Interviewer: How does a small protein hold on to a surface where greasy methionine, valine and proline side chains lie among charged and polar ones? That is the problem posed by this site on 4a-hydroxytetrahydrobiopterin dehydratase from Chlorarachniophyceae.

The target sequence is: MDSLKEKKCAACEGLVDALPMEEIQKFVPRVPEWELYEEEKVPKIRRRYRVKNFVEGVKFFNDICEIAESENHHPDLHLEGYQHVTVCIYTHSVRGLTENDFILAAKIDGLQPKLSKYHKSKQAQQTTK

The starting minibinder, our first baseline, is: ERRFRFTFSFRATEAELERTIAATYAGGAEAGFDRVEVEVRRLEARPGPDGRVRYRQRNTYYRPQ

Predicted starting complex, target first:
Amino acid sequence: MDSLKEKKCAACEGLVDALPMEEIQKFVPRVPEWELYEEEKVPKIRRRYRVKNFVEGVKFFNDICEIAESENHHPDLHLEGYQHVTVCIYTHSVRGLTENDFILAAKIDGLQPKLSKYHKSKQAQQTTK
Amino acid sequence: ERRFRFTFSFRATEAELERTIAATYAGGAEAGFDRVEVEVRRLEARPGPDGRVRYRQRNTYYRPQ
């Protein structure tokens, strides 16, 4: 189930095509905290975090930076309103999603930024405490 | 009961939609969910020039206990 984060991102320029929706649907449940969305007709994924404070957001970005550089695949990072982080991933060269986007998402899911007590995950319907 | 819900809109032919629905069930099984429910709603009355229609698909994935 969690084999995605063990994979290595492949070089994307000129070598891969955007995934069709049927293939995207195979990856979505493997990264359940990530939202699938469309922006200017480009399918993308994102995950939102409410981090404990601004410093923790910057530390989180540094951790993401290490992963992104190692994979040579980079997300868009947003820190707004002091503690509101959004990580957005897609493959720009194909204007859509590739397996690399889901690999990167799975690796980022392995990070444990310090979160606000007011943070709400997409899995809030789970019986977790 | 644990559940996760995803909603997405996309353009597809009927054949592409059918494959997407099948892939949704397969993806849920591969990810270890016990049950997947798929709801699809057509959002446009007519196809575009490429024969595609915009659909909204809502997947609900269930996990035991």

Designer: Nothing here is measured; structures and outcomes alike are computer predictions. Edits are always in the binder, and the residues they touch are the target's.

Interviewer: The first candidate is F4L/F8Y/R19G. Binder F4 rests on target P32 and Q123, F8 on M21 and L36, and R19 forms a salt bridge with E22. Is this predicted to mature affinity?

Designer: No, predicted affinity erodes sharply, and no reliable pose emerges. A smaller residue at 4 or a hydroxyl in the greasy patch at 8 could be responsible, but the edits can't be separated.

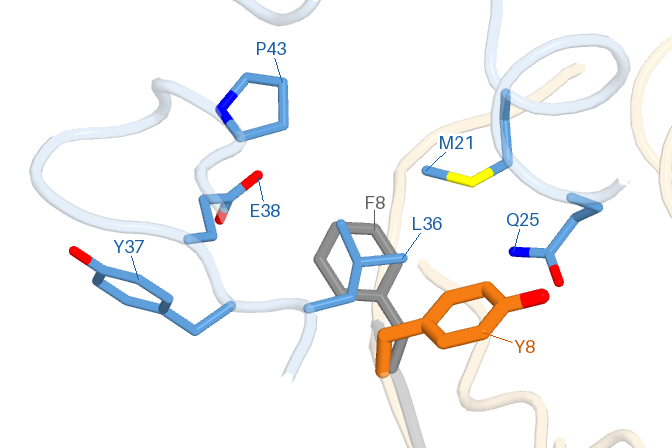
F8Y laid onto the baseline pose near target M21 and L36, with the old side chain gray, the new one orange and target residues blue. Only one of the repeated predictions is pictured each time, with dashes for its possible hydrogen bonds; the description keeps to bonds found in a majority of the models.

Interviewer: In R2E/A31N/R54W, R2 grazes target T127, A31 sits on P29, and R54 pairs with E38. Does the modelled grip weaken or strengthen?

Designer: It weakens greatly, leaving the placement uncertain. Losing the salt bridge or pushing an amide against proline may contribute.

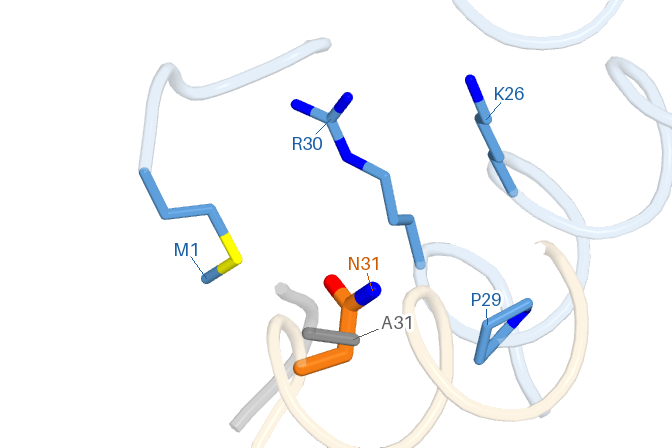
A31N near target P29 and R30.

Interviewer: F6H/R19G/Y61W replaces F6, against target V28 and P32, R19, paired with E22, and Y61, on P29. Does it retain, exceed or fall short of the baseline's predicted binding?

Designer: It exceeds it and becomes the baseline. W61 covers both V28 and P29, H6 only brushes V28, W34 and K122, and G19 and T20 have little or no contact with E22. The larger ring may help, though no edit is isolated. The salt bridge at 19 appears dispensable.

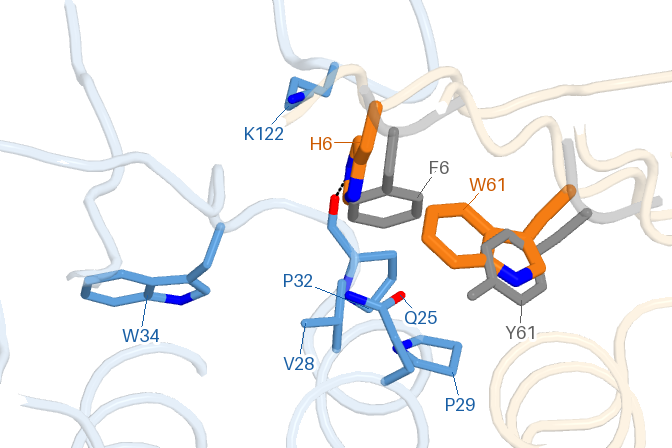
F6H and Y61W near target V28, P29 and P32.

Interviewer: A23 lies on the binder's helix, against target E22 and K26. Would A23D improve predicted affinity?

Designer: No, it drops steeply, with no dependable pose. Despite the nearby lysine, a carboxylate probably suffers from tight quarters and repulsion by E22.

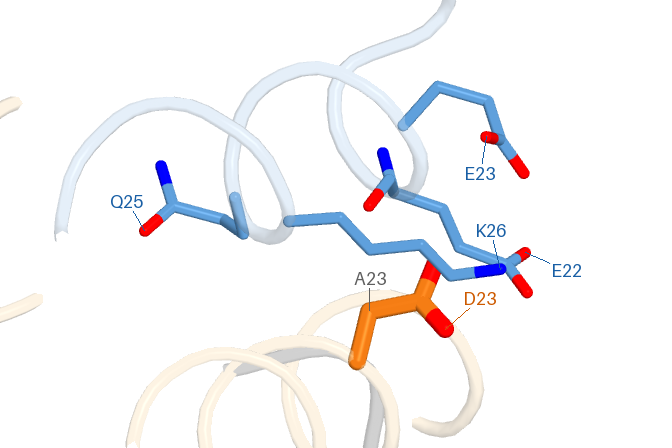
A23D laid onto the baseline pose near target E22 and K26.

Interviewer: E30 hardly reaches target M1. What does E30Q do to the computed grip?

Designer: It weakens it severely, and the binder has no convincing placement. So faint a contact doesn't explain that.

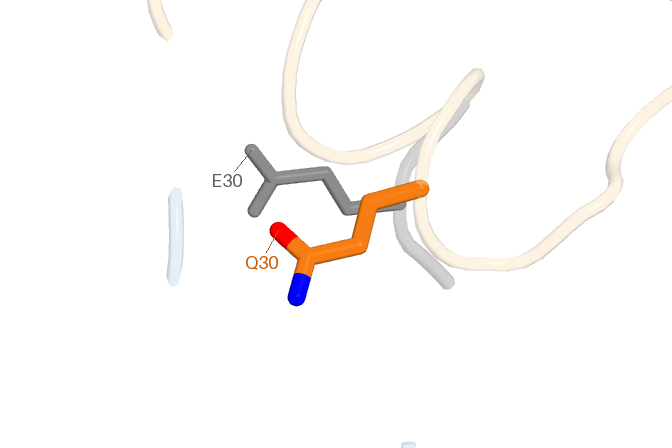
E30Q laid onto the baseline pose, with no target residue close enough to draw.

Interviewer: A31 now nestles against target P29 and R30. How does A31V compare with the baseline?

Designer: Its predicted binding falls far short. Valine keeps both contacts, but binder F33 loses P32. I infer that the branched side chain displaces neighbouring packing.

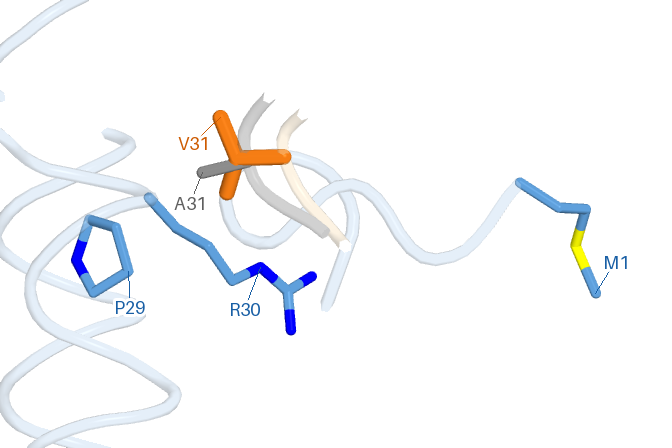
A31V beside target P29 and R30.

Interviewer: Consider G19D/T20K/A31V. G19 skims target E22, T20 lies on M21, and A31 on P29 and R30. Is higher affinity expected?

Designer: No, much lower, without a trustworthy pose. A31V is already damaging alone, so this says little about the two new charges.

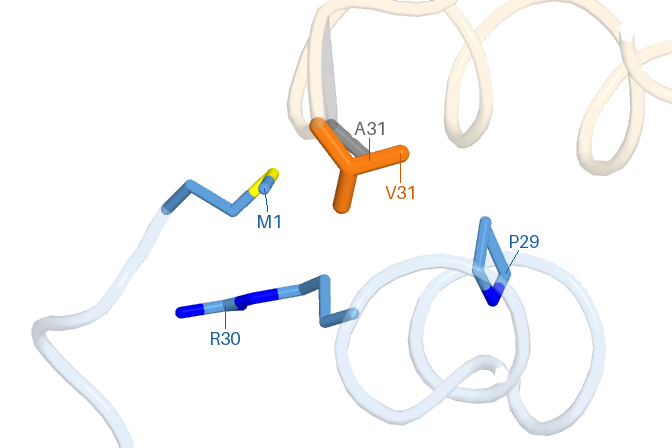
A31V laid onto the baseline pose near target P29 and R30.

Interviewer: With H6E/G19R/W61Y, H6 brushes target V28, W34 and K122, G19 skims E22, and W61 covers V28 and P29. Is the modelled hold tighter or looser?

Designer: Far looser, and the pose is unresolved. Two edits merely restore starting residues, so suspicion falls on the acid at 6, which might be costly to bury.

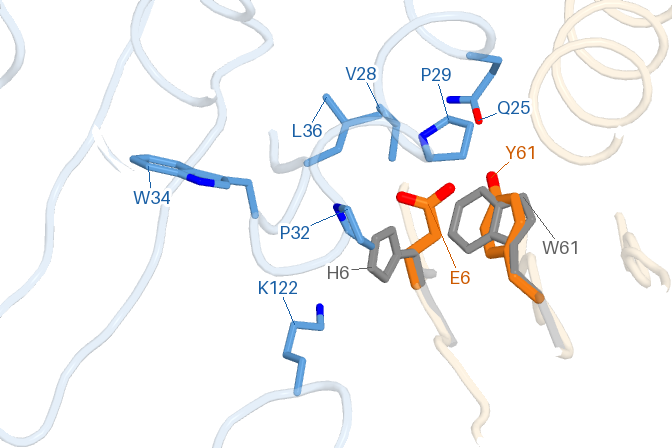
H6E and W61Y laid onto the baseline pose near target V28, P29 and W34.

Interviewer: F4, on the binder's first strand, leans on target P32 and Q123. Does F4W match, beat or trail the baseline?

Designer: It beats it in predicted binding and is carried forward. Tryptophan keeps both contacts, adds K122 and hydrogen-bonds to E33. The indole likely suits this spot because it offers both a broad face for proline and an NH donor.

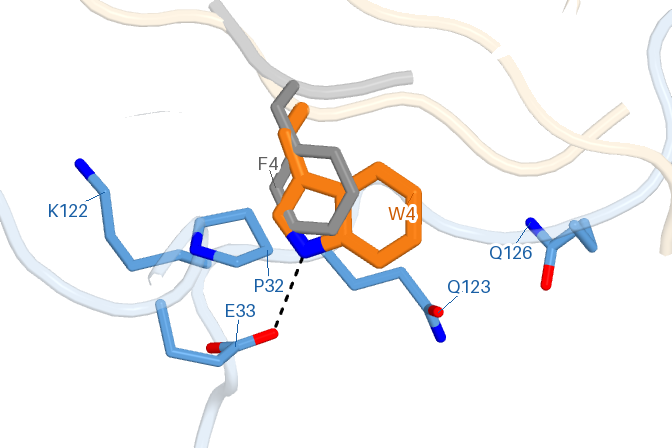
F4W among target P32, E33, K122 and Q123.

Interviewer: W4I/H6D/W61K replaces that tryptophan, along with H6, now packed on target P32 and hydrogen-bonded to its backbone, and W61, on V28 and P29. Does predicted affinity mature?

Designer: No, it erodes badly, and no firm pose remains. Removing three rings probably strips the cover from the valine and prolines, and isoleucine cannot bond to E33.

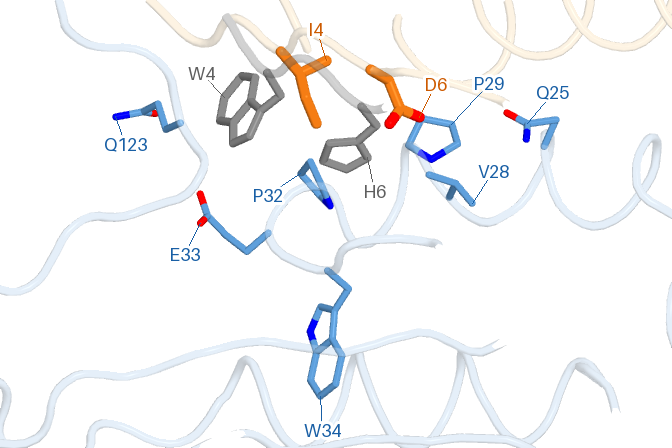
W4I and H6D laid onto the baseline pose near target V28, P32 and E33.

Interviewer: In F8R/R54Y/W61I, F8 lies on target M21 and L36, R54 bridges to E38, and W61 spans V28 and P29. Which way does the computed grip move?

Designer: It gets much weaker, with no credible placement. A charge in the greasy patch, a lost ion pair and a missing ring are all plausible causes.

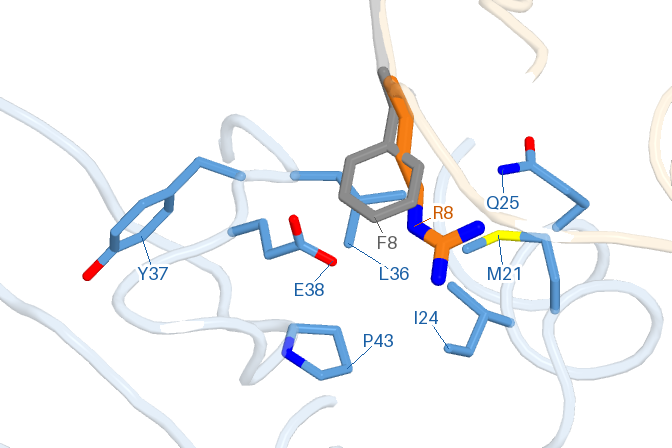
F8R laid onto the baseline pose near target M21, L36 and E38.

Interviewer: Take H6N/F10Y/W61Y. H6 bonds to the backbone of target P32, F10 rests on M21, and W61 on V28 and P29. Where does predicted binding stand against the baseline?

Designer: Above it, so this is the new baseline. N6 hydrogen-bonds to the backbone of L36, Y10 keeps M21, and Y61 keeps only P29. A compact, neutral amide may suit that exposed backbone, though the three edits share the credit. Tryptophan at 61 is evidently not essential.

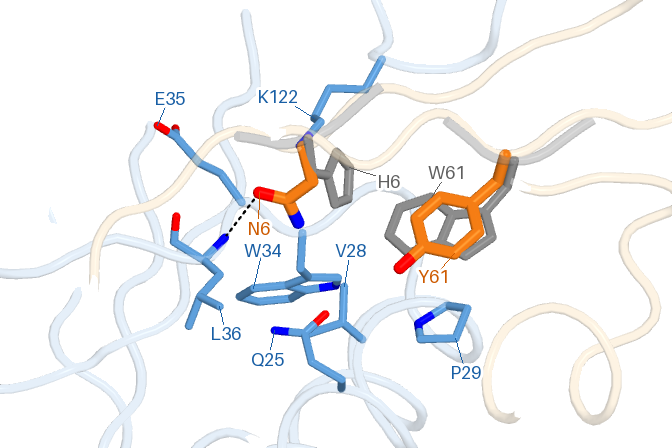
H6N and W61Y near target V28, P29 and L36.

Interviewer: A31 still contacts target P29 and R30. Would A31G raise modelled affinity?

Designer: No, it lowers it greatly. Glycine makes no lasting contact, the pose moves, binder R3 leaves A124, and W4 loses its bond to E33. Alanine's methyl probably seats the helix, which glycine may also loosen.

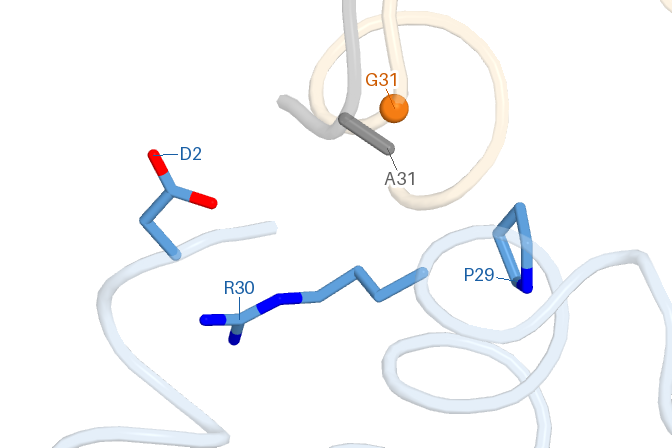
A31G beside target P29 and R30.

Interviewer: And does A31L, against the same P29 and R30, strengthen or weaken the predicted grip?

Designer: It weakens it drastically, leaving no reliable pose. Taken with valine and glycine, this suggests room for a methyl and little more.

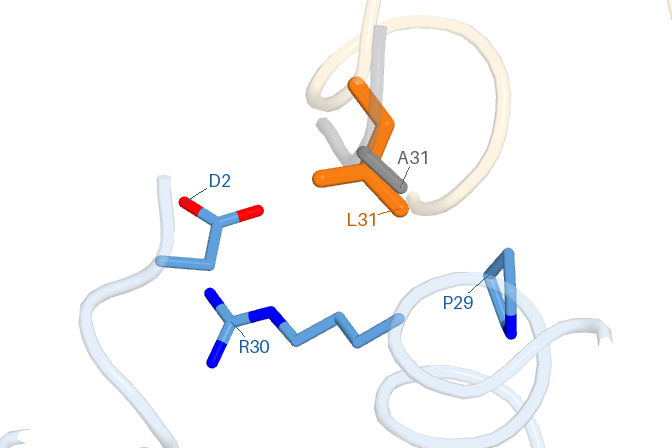
A31L near target P29 and R30.

Interviewer: In N6Y/G28V/Q65D, N6 bonds to target L36, G28 grazes P29, and Q65 lies on Q126. Does it keep, surpass or miss the baseline's expected binding?

Designer: It misses by a wide margin, and its position is uncertain. Tyrosine gives up the amide and valine may crowd P29, but neither is tested alone.

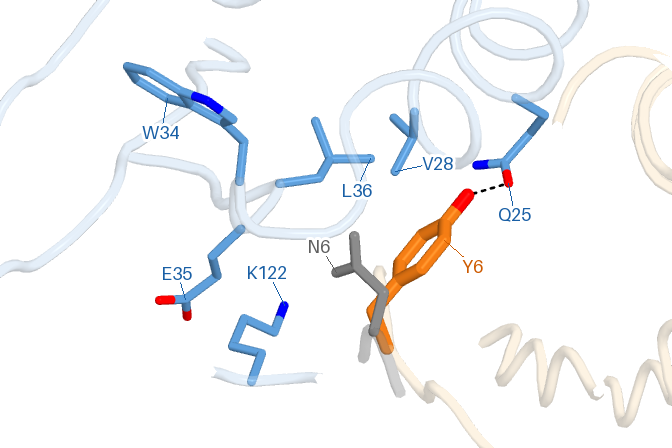
N6Y near target V28, W34 and L36.

Interviewer: E1 only just touches target Q125 and T127. Is E1N predicted to be affinity-maturing?

Designer: No, predicted affinity stays about flat, and the baseline stands. N1 has no stable contact, and binder N6 gains packing on L36 while R3 loses A124. Those shifts may offset each other.

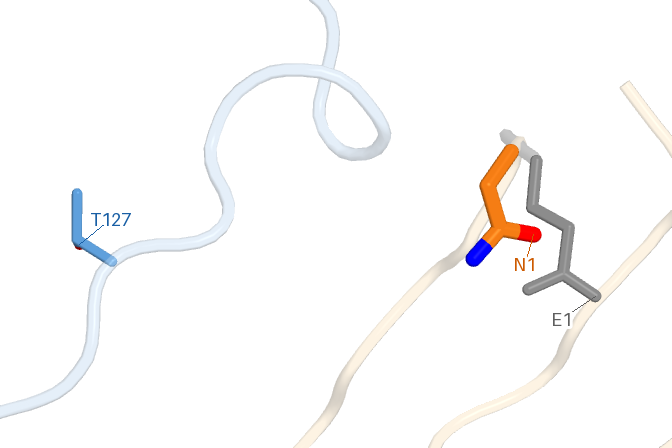
E1N near target T127.

Interviewer: In R3E/E30K/F33R, R3 packs on target A124 and shares a backbone hydrogen bond with it, E30 grazes M1, and F33 covers P29 and P32. Is the modelled grip firmer or weaker?

Designer: Much weaker. E3 only brushes Q123, K30 still grazes M1, and R33 barely reaches the prolines and Q123. Binder W4 gains P29 but loses its bond to E33. Losing both the ring over the prolines and the backbone pairing is a plausible reason.

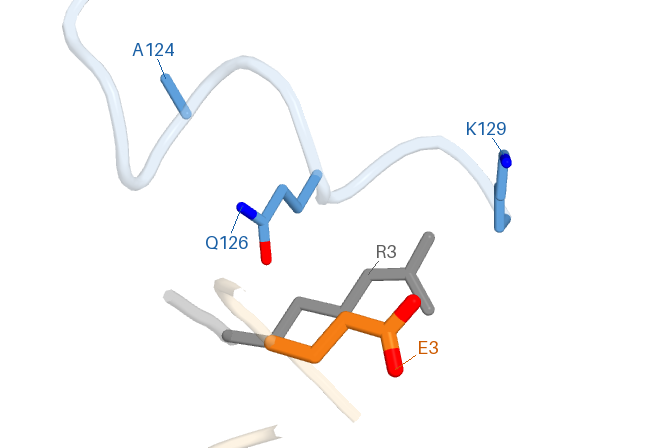
R3E near target A124, Q126 and K129.

Interviewer: Which design is best overall?

Designer: The one carrying F4W/F6N/F10Y/R19G relative to the start. It has a confidently modelled interface and far better predicted binding.

Its sequence is: ERRWRNTFSYRATEAELEGTIAATYAGGAEAGFDRVEVEVRRLEARPGPDGRVRYRQRNTYYRPQ

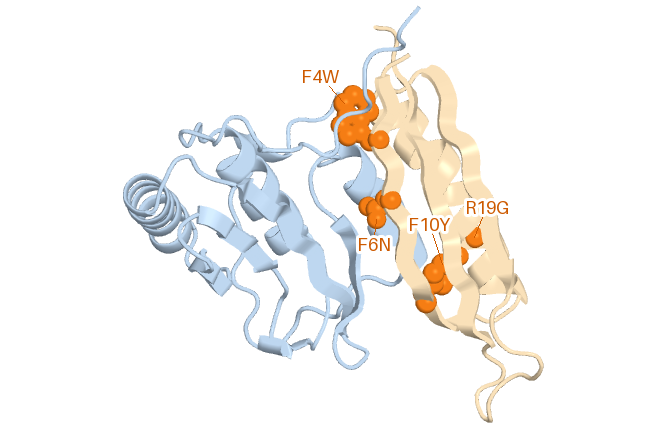
The final complex, with the target pale blue, the binder pale orange and side chains that differ from the start as orange spheres.

Interviewer: So what does this target want from a binder?

Designer: The predictions favor rings on its nonpolar patches: binder W4, F33 and Y61 over target P29 and P32, F8 on M21 and L36, and Y10 on M21. They favor well-placed polar partners alongside: W4 for E33, N6 for the L36 backbone, N59 for Q25, R54 for E38, and the R3 backbone for A124. Where the binder's helix meets the target, they favor alanine at 23 and 31.

Single edits argue against aspartate at 23, anything larger or smaller than alanine at 31 and, for unclear reasons, glutamine at 30. More tentatively, since the evidence comes from combined edits, the predictions disfavor acids at 6 and trading the interface rings for charged or aliphatic side chains.